A tryptophan on a strand near the N-terminus marks the binding site on the target, a plasmid stabilization system protein from Gracilinema caldarium. The rest of the site is largely helical. The binder is a 124-residue nanobody, numbered sequentially along its chain rather than by an antibody scheme. All structures and binding effects here come from prediction, not from experiment.

Target sequence: MNRDIVWSLDASDEFVEIILYITEHSGNNVARTIYEKIIKKIENLVDFPAIGRKVPELESVGNTEYYEIIESPWRIIYRYTENEVYIVSIIDGRRNIEEILYKKIIKGKIW

Starting nanobody: DVQLVESGGGLVHPGGSLRLSCAASGRTDDIFAVGWFRQAPGKDREFVAAIYWPGTSKYYADSVQGRFTISRDNDKNSVYLQMNSLKPEDTAVYYCAALLLDNPGSFLEGFGYWGRGTQVTVSS

Here is the predicted structure of the unmutated complex.
Amino acid sequence: MNRDIVWSLDASDEFVEIILYITEHSGNNVARTIYEKIIKKIENLVDFPAIGRKVPELESVGNTEYYEIIESPWRIIYRYTENEVYIVSIIDGRRNIEEILYKKIIKGKIW
Amino acid sequence: DVQLVESGGGLVHPGGSLRLSCAASGRTDDIFAVGWFRQAPGKDREFVAAIYWPGTSKYYADSVQGRFTISRDNDKNSVYLQMNSLKPEDTAVYYCAALLLDNPGSFLEGFGYWGRGTQVTVSS
């Protein structure tokens, strides 16, 4: 079964922000390495979408449809169907994740 | 130092299909994403679809979701836009663009290398 991986605009913006930050502070080679690690980890979800865990911060408020995988320190938030994996957000796990996720719920970005 | 050349535009009836191609050359190892944008007469340029490099991760504008498919050929540095179920409102000049992250900005604002465009016309 082939699933498409589709990114939200939020996730794409967050990813670019992360990679630009790493480029500025650690250089292009490190940034490319991190970029490729994140992309590869996300692409494994095509075949193994259930490998992630339920997002604890969302589960605690009754939302059990979202999963995460981790490329430390980044948490990659997604949901999936038989046909698609939706990348909803990529968040630095050292930040206040609950506040970030609650804002996305209020804005309708997370169902 | 990245060159992008579009092809495959043309005239098609509503409900028809077209496949656009974008060939990238030059500094292609530095590409993070390739995207398609379009501009209809009298309107602002708008995003259509993008694909991350080297993987197959994709992002689509809402207006084309389910009708358009972006893909790439790993061996030829080429990106394709398969456009199905075309409507008159899809009429525009279509531009290929590359994201290299050497221009600060958000994802959509960071596309800094552009082709010359190819015309797509959907009419009876």

In the starting design, CDR2 runs along the target's strand from Asp4 to Trp7, CDR1 meets target Arg32 and Tyr35, and CDR3 lies against the helix running from Leu9 past Leu20. Each round is compared with the baseline, the best design up to that point.

Computed for F107L: much weaker binding to the target. The binder's Phe107, in CDR3, rests on target Ser12, Asp13 and Val16, and its backbone hydrogen bonds to Asp13. With leucine, no reliable complex emerges, suggesting that a smaller, branched side chain cannot replace the flat ring.

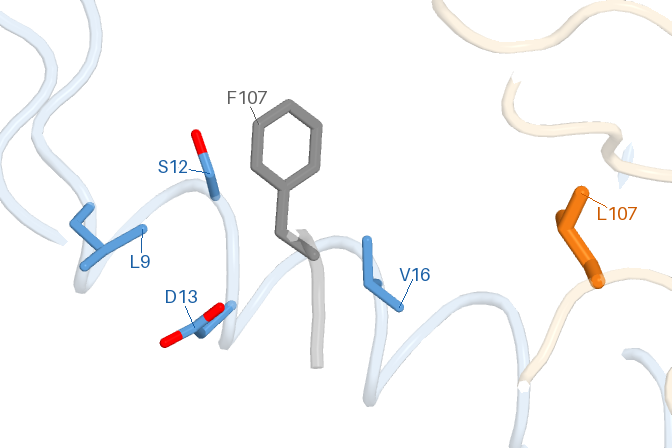
F107L beside target Leu9, Ser12, Asp13 and Val16, with the old side chain gray, the new one orange and target residues blue. Only one of the repeated predictions is pictured each time, with dashes for its possible hydrogen bonds; the description keeps to bonds found in a majority of the models.

Where G105R is made, this binder's predicted affinity drops sharply. Gly105 in CDR3 only grazes target Val16 and Leu20, and the variant's placement is uncertain. A long, charged side chain probably suits neither the loop nor those nonpolar neighbors.

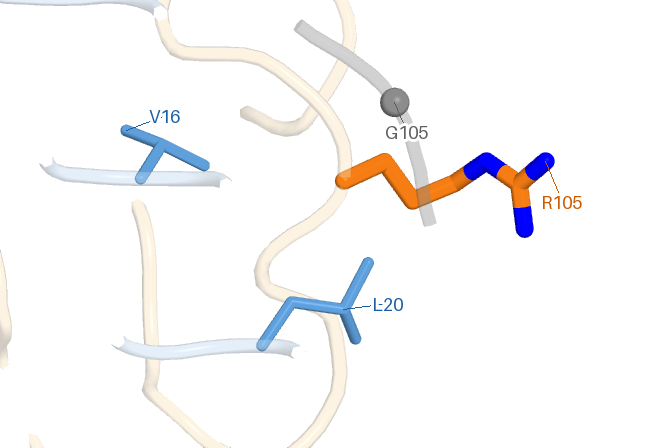
G105R near target Val16 and Leu20.

After Y52F and F107Y together, the modelled affinity is far lower. Tyr52 in CDR2 lies against target Trp7 and Phe15 and hydrogen bonds to Ser12. The pair removes that hydroxyl and adds one at 107, leaving no dependable pose; either could be responsible.

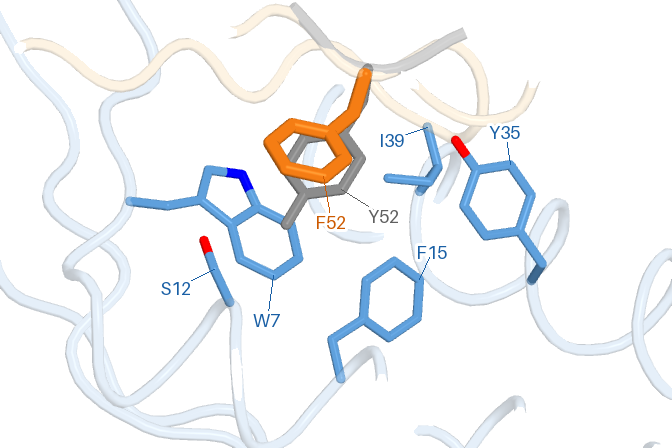
Y52F among target Trp7, Ser12, Phe15, Tyr35 and Ile39.

Should the binder carry D102S, its affinity is expected to rise greatly. Asp102 in CDR3 has no stable partner, whereas serine brushes target Thr23 and Asn28, and the binder's neighboring Leu101 gains packing on target Arg32 and Tyr35. Removing an unpaired charge may let the loop settle. D102S joins the baseline.

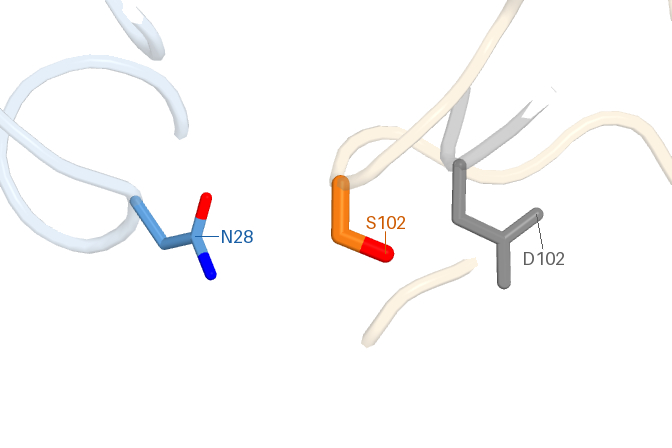
D102S near target Asn28.

Computed for P104K: much weaker binding. Pro104 in CDR3 sits on target Val16 and Leu20, while lysine finds no lasting contact, and the binder's Tyr59 loses target Ser8. A flexible, charged residue is probably a poor match for this greasy patch.

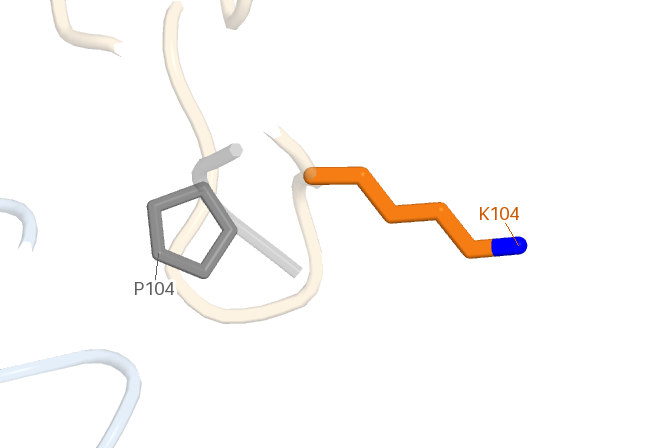
Close-up of P104K, with no target residue near enough to be drawn.

Where L99F and S106F are made, predicted affinity falls steeply. Both CDR3 residues lightly touch target Val16, and Ser106 also skims Asp13. The variant cannot be placed with confidence. Added bulk may crowd the loop, but the two effects cannot be separated.

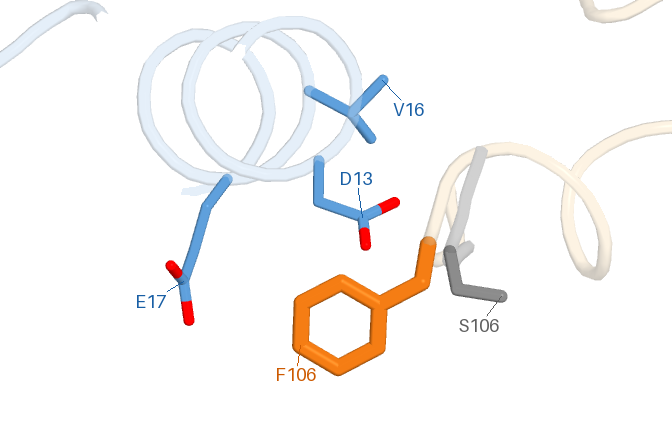
S106F beside target Asp13, Val16 and Glu17.

After Y52I and L101Y, the computed affinity is far lower. The binder's Tyr52 contacts target Trp7, Phe15, Ile39 and Ser12, and its Leu101 fits against Arg32 and Tyr35. The pair strips ring and hydroxyl from one position and enlarges the other. No credible pose remains, and neither substitution can be singled out.

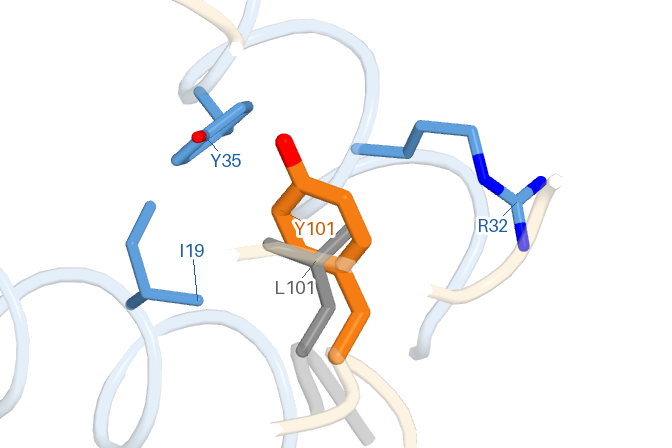
L101Y beside target Ile19, Arg32 and Tyr35.

Should the binder carry F107N, its predicted affinity will fall heavily. A small polar amide replaces the ring covering target Ser12, Asp13 and Val16, and the complex becomes uncertain. Together with the leucine result, this points to a need for broad aromatic surface.

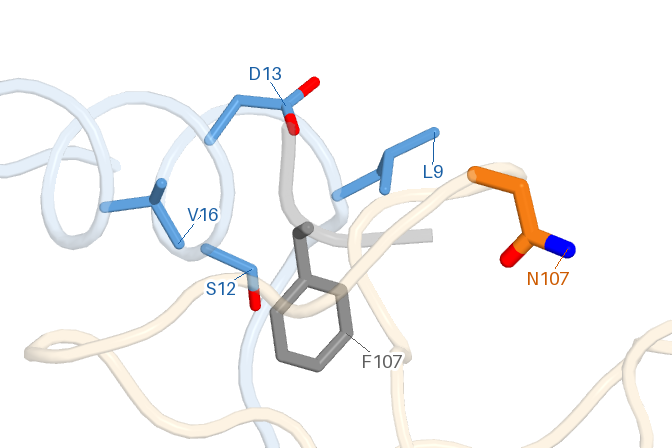
F107N facing target Leu9, Ser12, Asp13 and Val16.

Computed for W53D: much weaker binding. Trp53 in CDR2 hydrogen bonds to target Tyr35 through its backbone, which aspartate could also do, yet no trustworthy pose results. The contacts do not explain this; the indole may support the loop's shape.

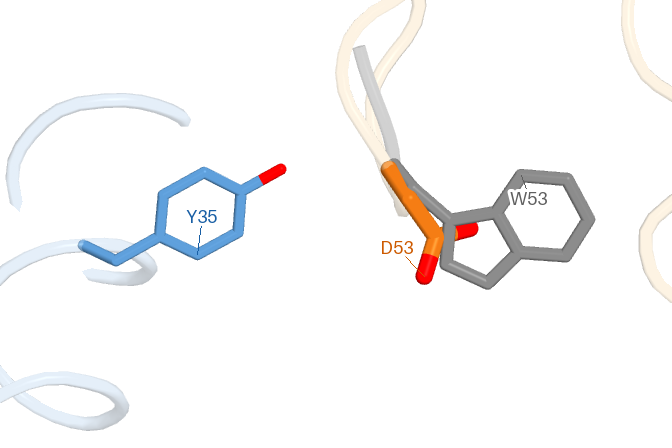
W53D next to target Tyr35.

Where D30G and G55P are made, modelled affinity plunges. In this baseline, Asp30 in CDR1 just reaches target Arg32, and Gly55 in CDR2 just reaches Glu43. The variant has no well-defined pose. Glycine loosens a backbone and proline restricts it, so either could distort its loop.

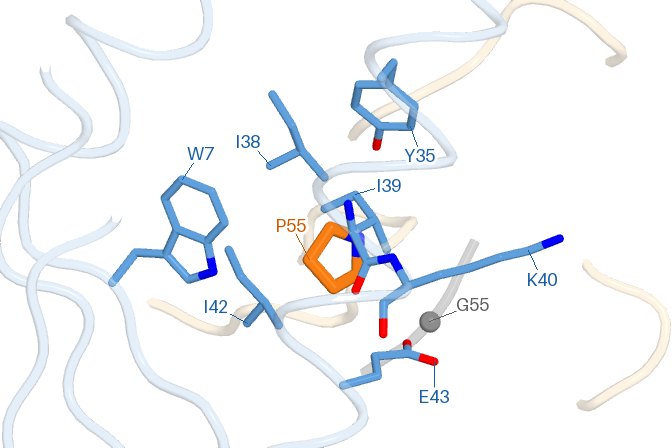
G55P near target Tyr35, Ile39, Ile42 and Glu43.

After L99A, the predicted affinity is far lower. The binder's Leu99 makes only glancing contact with target Val16, too little to explain why alanine leaves the docking unresolved. Leucine may brace CDR3 from within, which would also fit the earlier paired round with phenylalanine here.

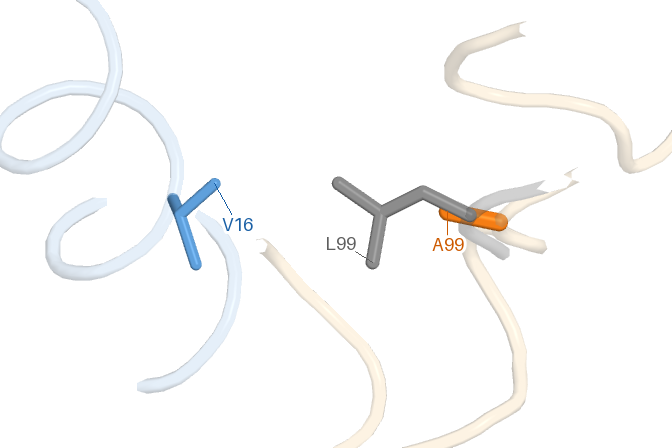
L99A near target Val16.

Should the binder carry P104Y, its affinity is expected to fall greatly. Tyrosine replaces the compact proline on target Val16 and Leu20, and no convincing complex forms in the model. As with lysine, a larger side chain with a polar tip seems to suit this baseline poorly.

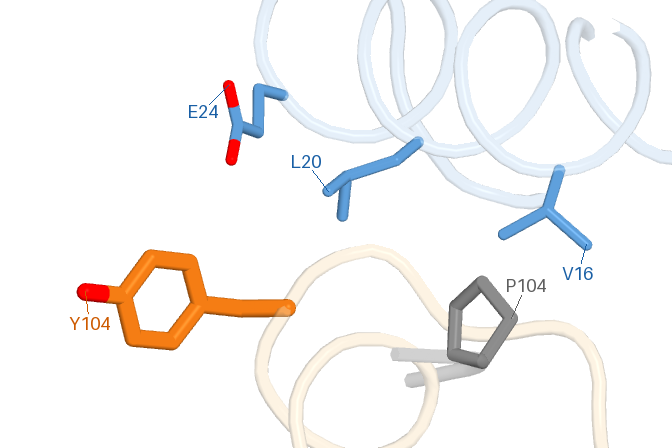
P104Y beside target Val16, Leu20 and Glu24.

Computed for F32Y: weaker binding. Phe32 in CDR1 nestles among target Phe15, Val16, Ile19 and Tyr35. Tyrosine keeps Ile19, Tyr35 and the backbone hydrogen bond to Tyr35, but trades Phe15 and Val16 for Arg32. The binder's Leu101 also loses Arg32 and Tyr35, and new contacts to target Glu43 and Val6 do not compensate. The hydroxyl is probably unwelcome in this nonpolar pocket.

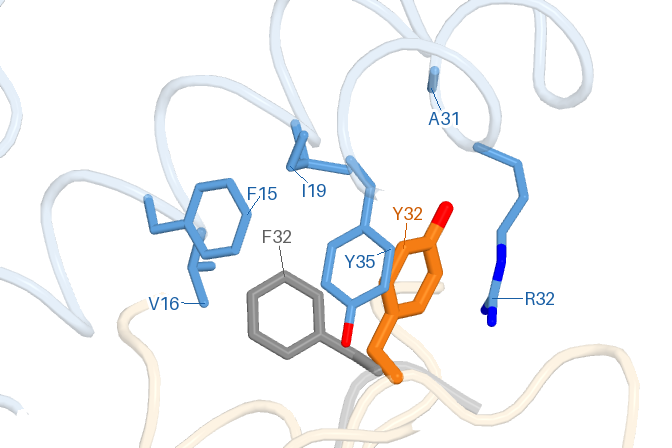
F32Y among target Phe15, Val16, Ile19, Arg32 and Tyr35.

Where P54L is made, predicted affinity climbs. Pro54 in CDR2 only skirts target Tyr35, Ile39 and Glu43. Leucine packs against Glu36, Ile39 and Lys40, and the binder's Thr56 gains a hydrogen bond to Glu43. The longer side chain plausibly covers Ile39 and the carbon stems of its charged neighbors. P54L is carried forward.

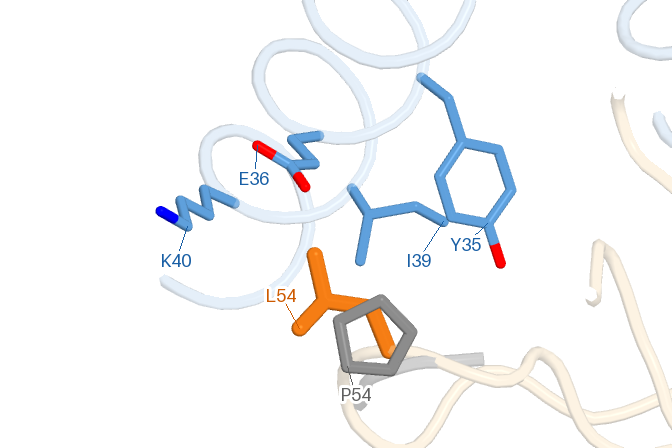
P54L against target Tyr35, Glu36, Ile39 and Lys40.

After D29E and Y59V, the computed affinity is higher. In CDR1, Glu29 gives up the backbone hydrogen bond to target Arg32, while Asp30 forms a salt bridge with it. In CDR2, Val59 keeps target Leu9 but releases Ser8, and framework Phe47 now reaches Leu9 too. The binder's Pro104 loses its packing on target Val16 and Leu20. Both substitutions enter the baseline, with their separate effects unknown.

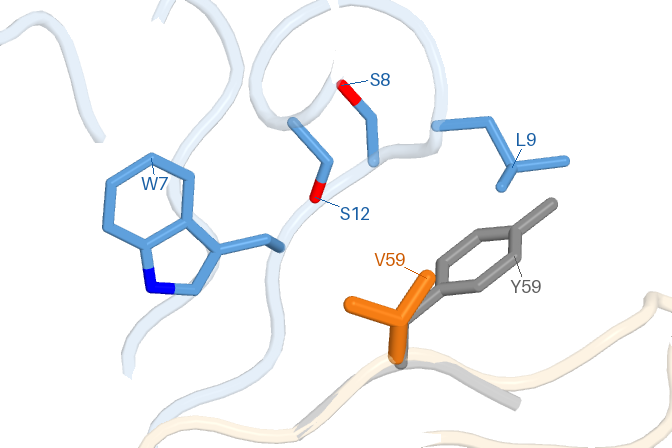
Y59V beside target Trp7, Ser8, Leu9 and Ser12.

Should the binder carry G55D and S102D, its predicted affinity will fall. Asp55 packs on target Ile39 and Glu43 but puts two negative charges close together, and Asp102 again lacks a steady partner. Despite some new CDR2 packing, the binder loses Asp30's salt bridge, and Phe32 loses its contact with target Ile19 and its hydrogen bond to Tyr35. Both aspartates are plausible causes.

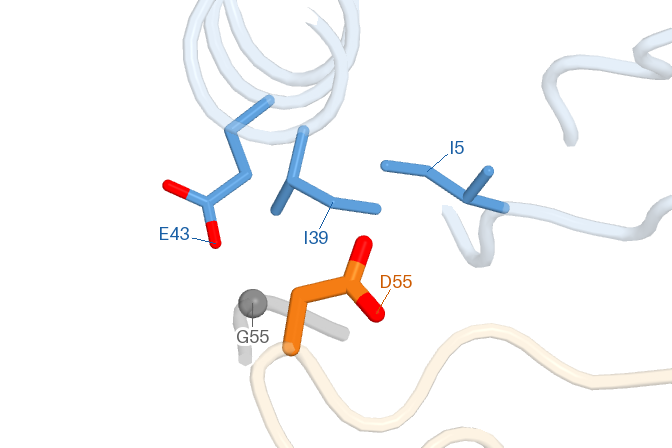
G55D near target Ile5, Ile39 and Glu43.

Computed for P104F: essentially unaltered binding, so the baseline stays. Proline and phenylalanine alike only brush target Leu20. The contrast with lysine and tyrosine may reflect phenylalanine's lack of a polar tip, or the looser contact at this position in the current baseline.

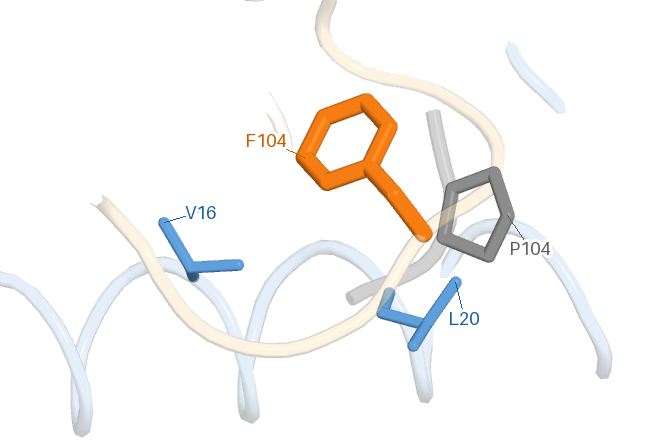
P104F near target Val16 and Leu20.

The best design overall carries D29E, P54L, Y59V and D102S. It is predicted to bind far better than the starting nanobody, with a confidently modelled interface.

Final nanobody: DVQLVESGGGLVHPGGSLRLSCAASGRTEDIFAVGWFRQAPGKDREFVAAIYWLGTSKVYADSVQGRFTISRDNDKNSVYLQMNSLKPEDTAVYYCAALLLSNPGSFLEGFGYWGRGTQVTVSS

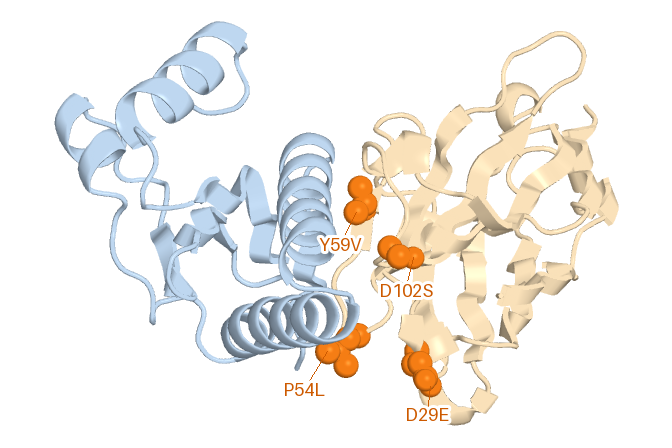
The final complex, with the target pale blue, the binder pale orange and side chains that differ from the start as orange spheres.

The predictions favor a binder that covers this target's nonpolar surface with well-fitted rings: Phe107 over target Ser12, Asp13 and Val16, and Phe32 among Phe15, Val16, Ile19 and Tyr35. The binder's Tyr52 bridges target Trp7, Phe15 and Ile39 while bonding to Ser12, though it is never varied alone. Leucines suit binder position 54, against target Ile39, and position 101, against Ile19, Arg32 and Tyr35. The binder's Phe47, Val59 and Leu108 gather around target Leu9.

Polar contacts frame this core. The binder's Lys58 pairs backbones with target Ile5 and Trp7 and forms a salt bridge with Asp4, its Asp30 meets Arg32, and its Thr56 bonds to Glu43. The predictions also favor neutral serine at 102 and keeping Trp53, Leu99 and Gly105, despite their modest direct contacts. They disfavor a smaller side chain at 107, a hydroxyl on the ring at 32, long polar or charged residues facing target Val16 and Leu20, and probably an acid beside target Glu43.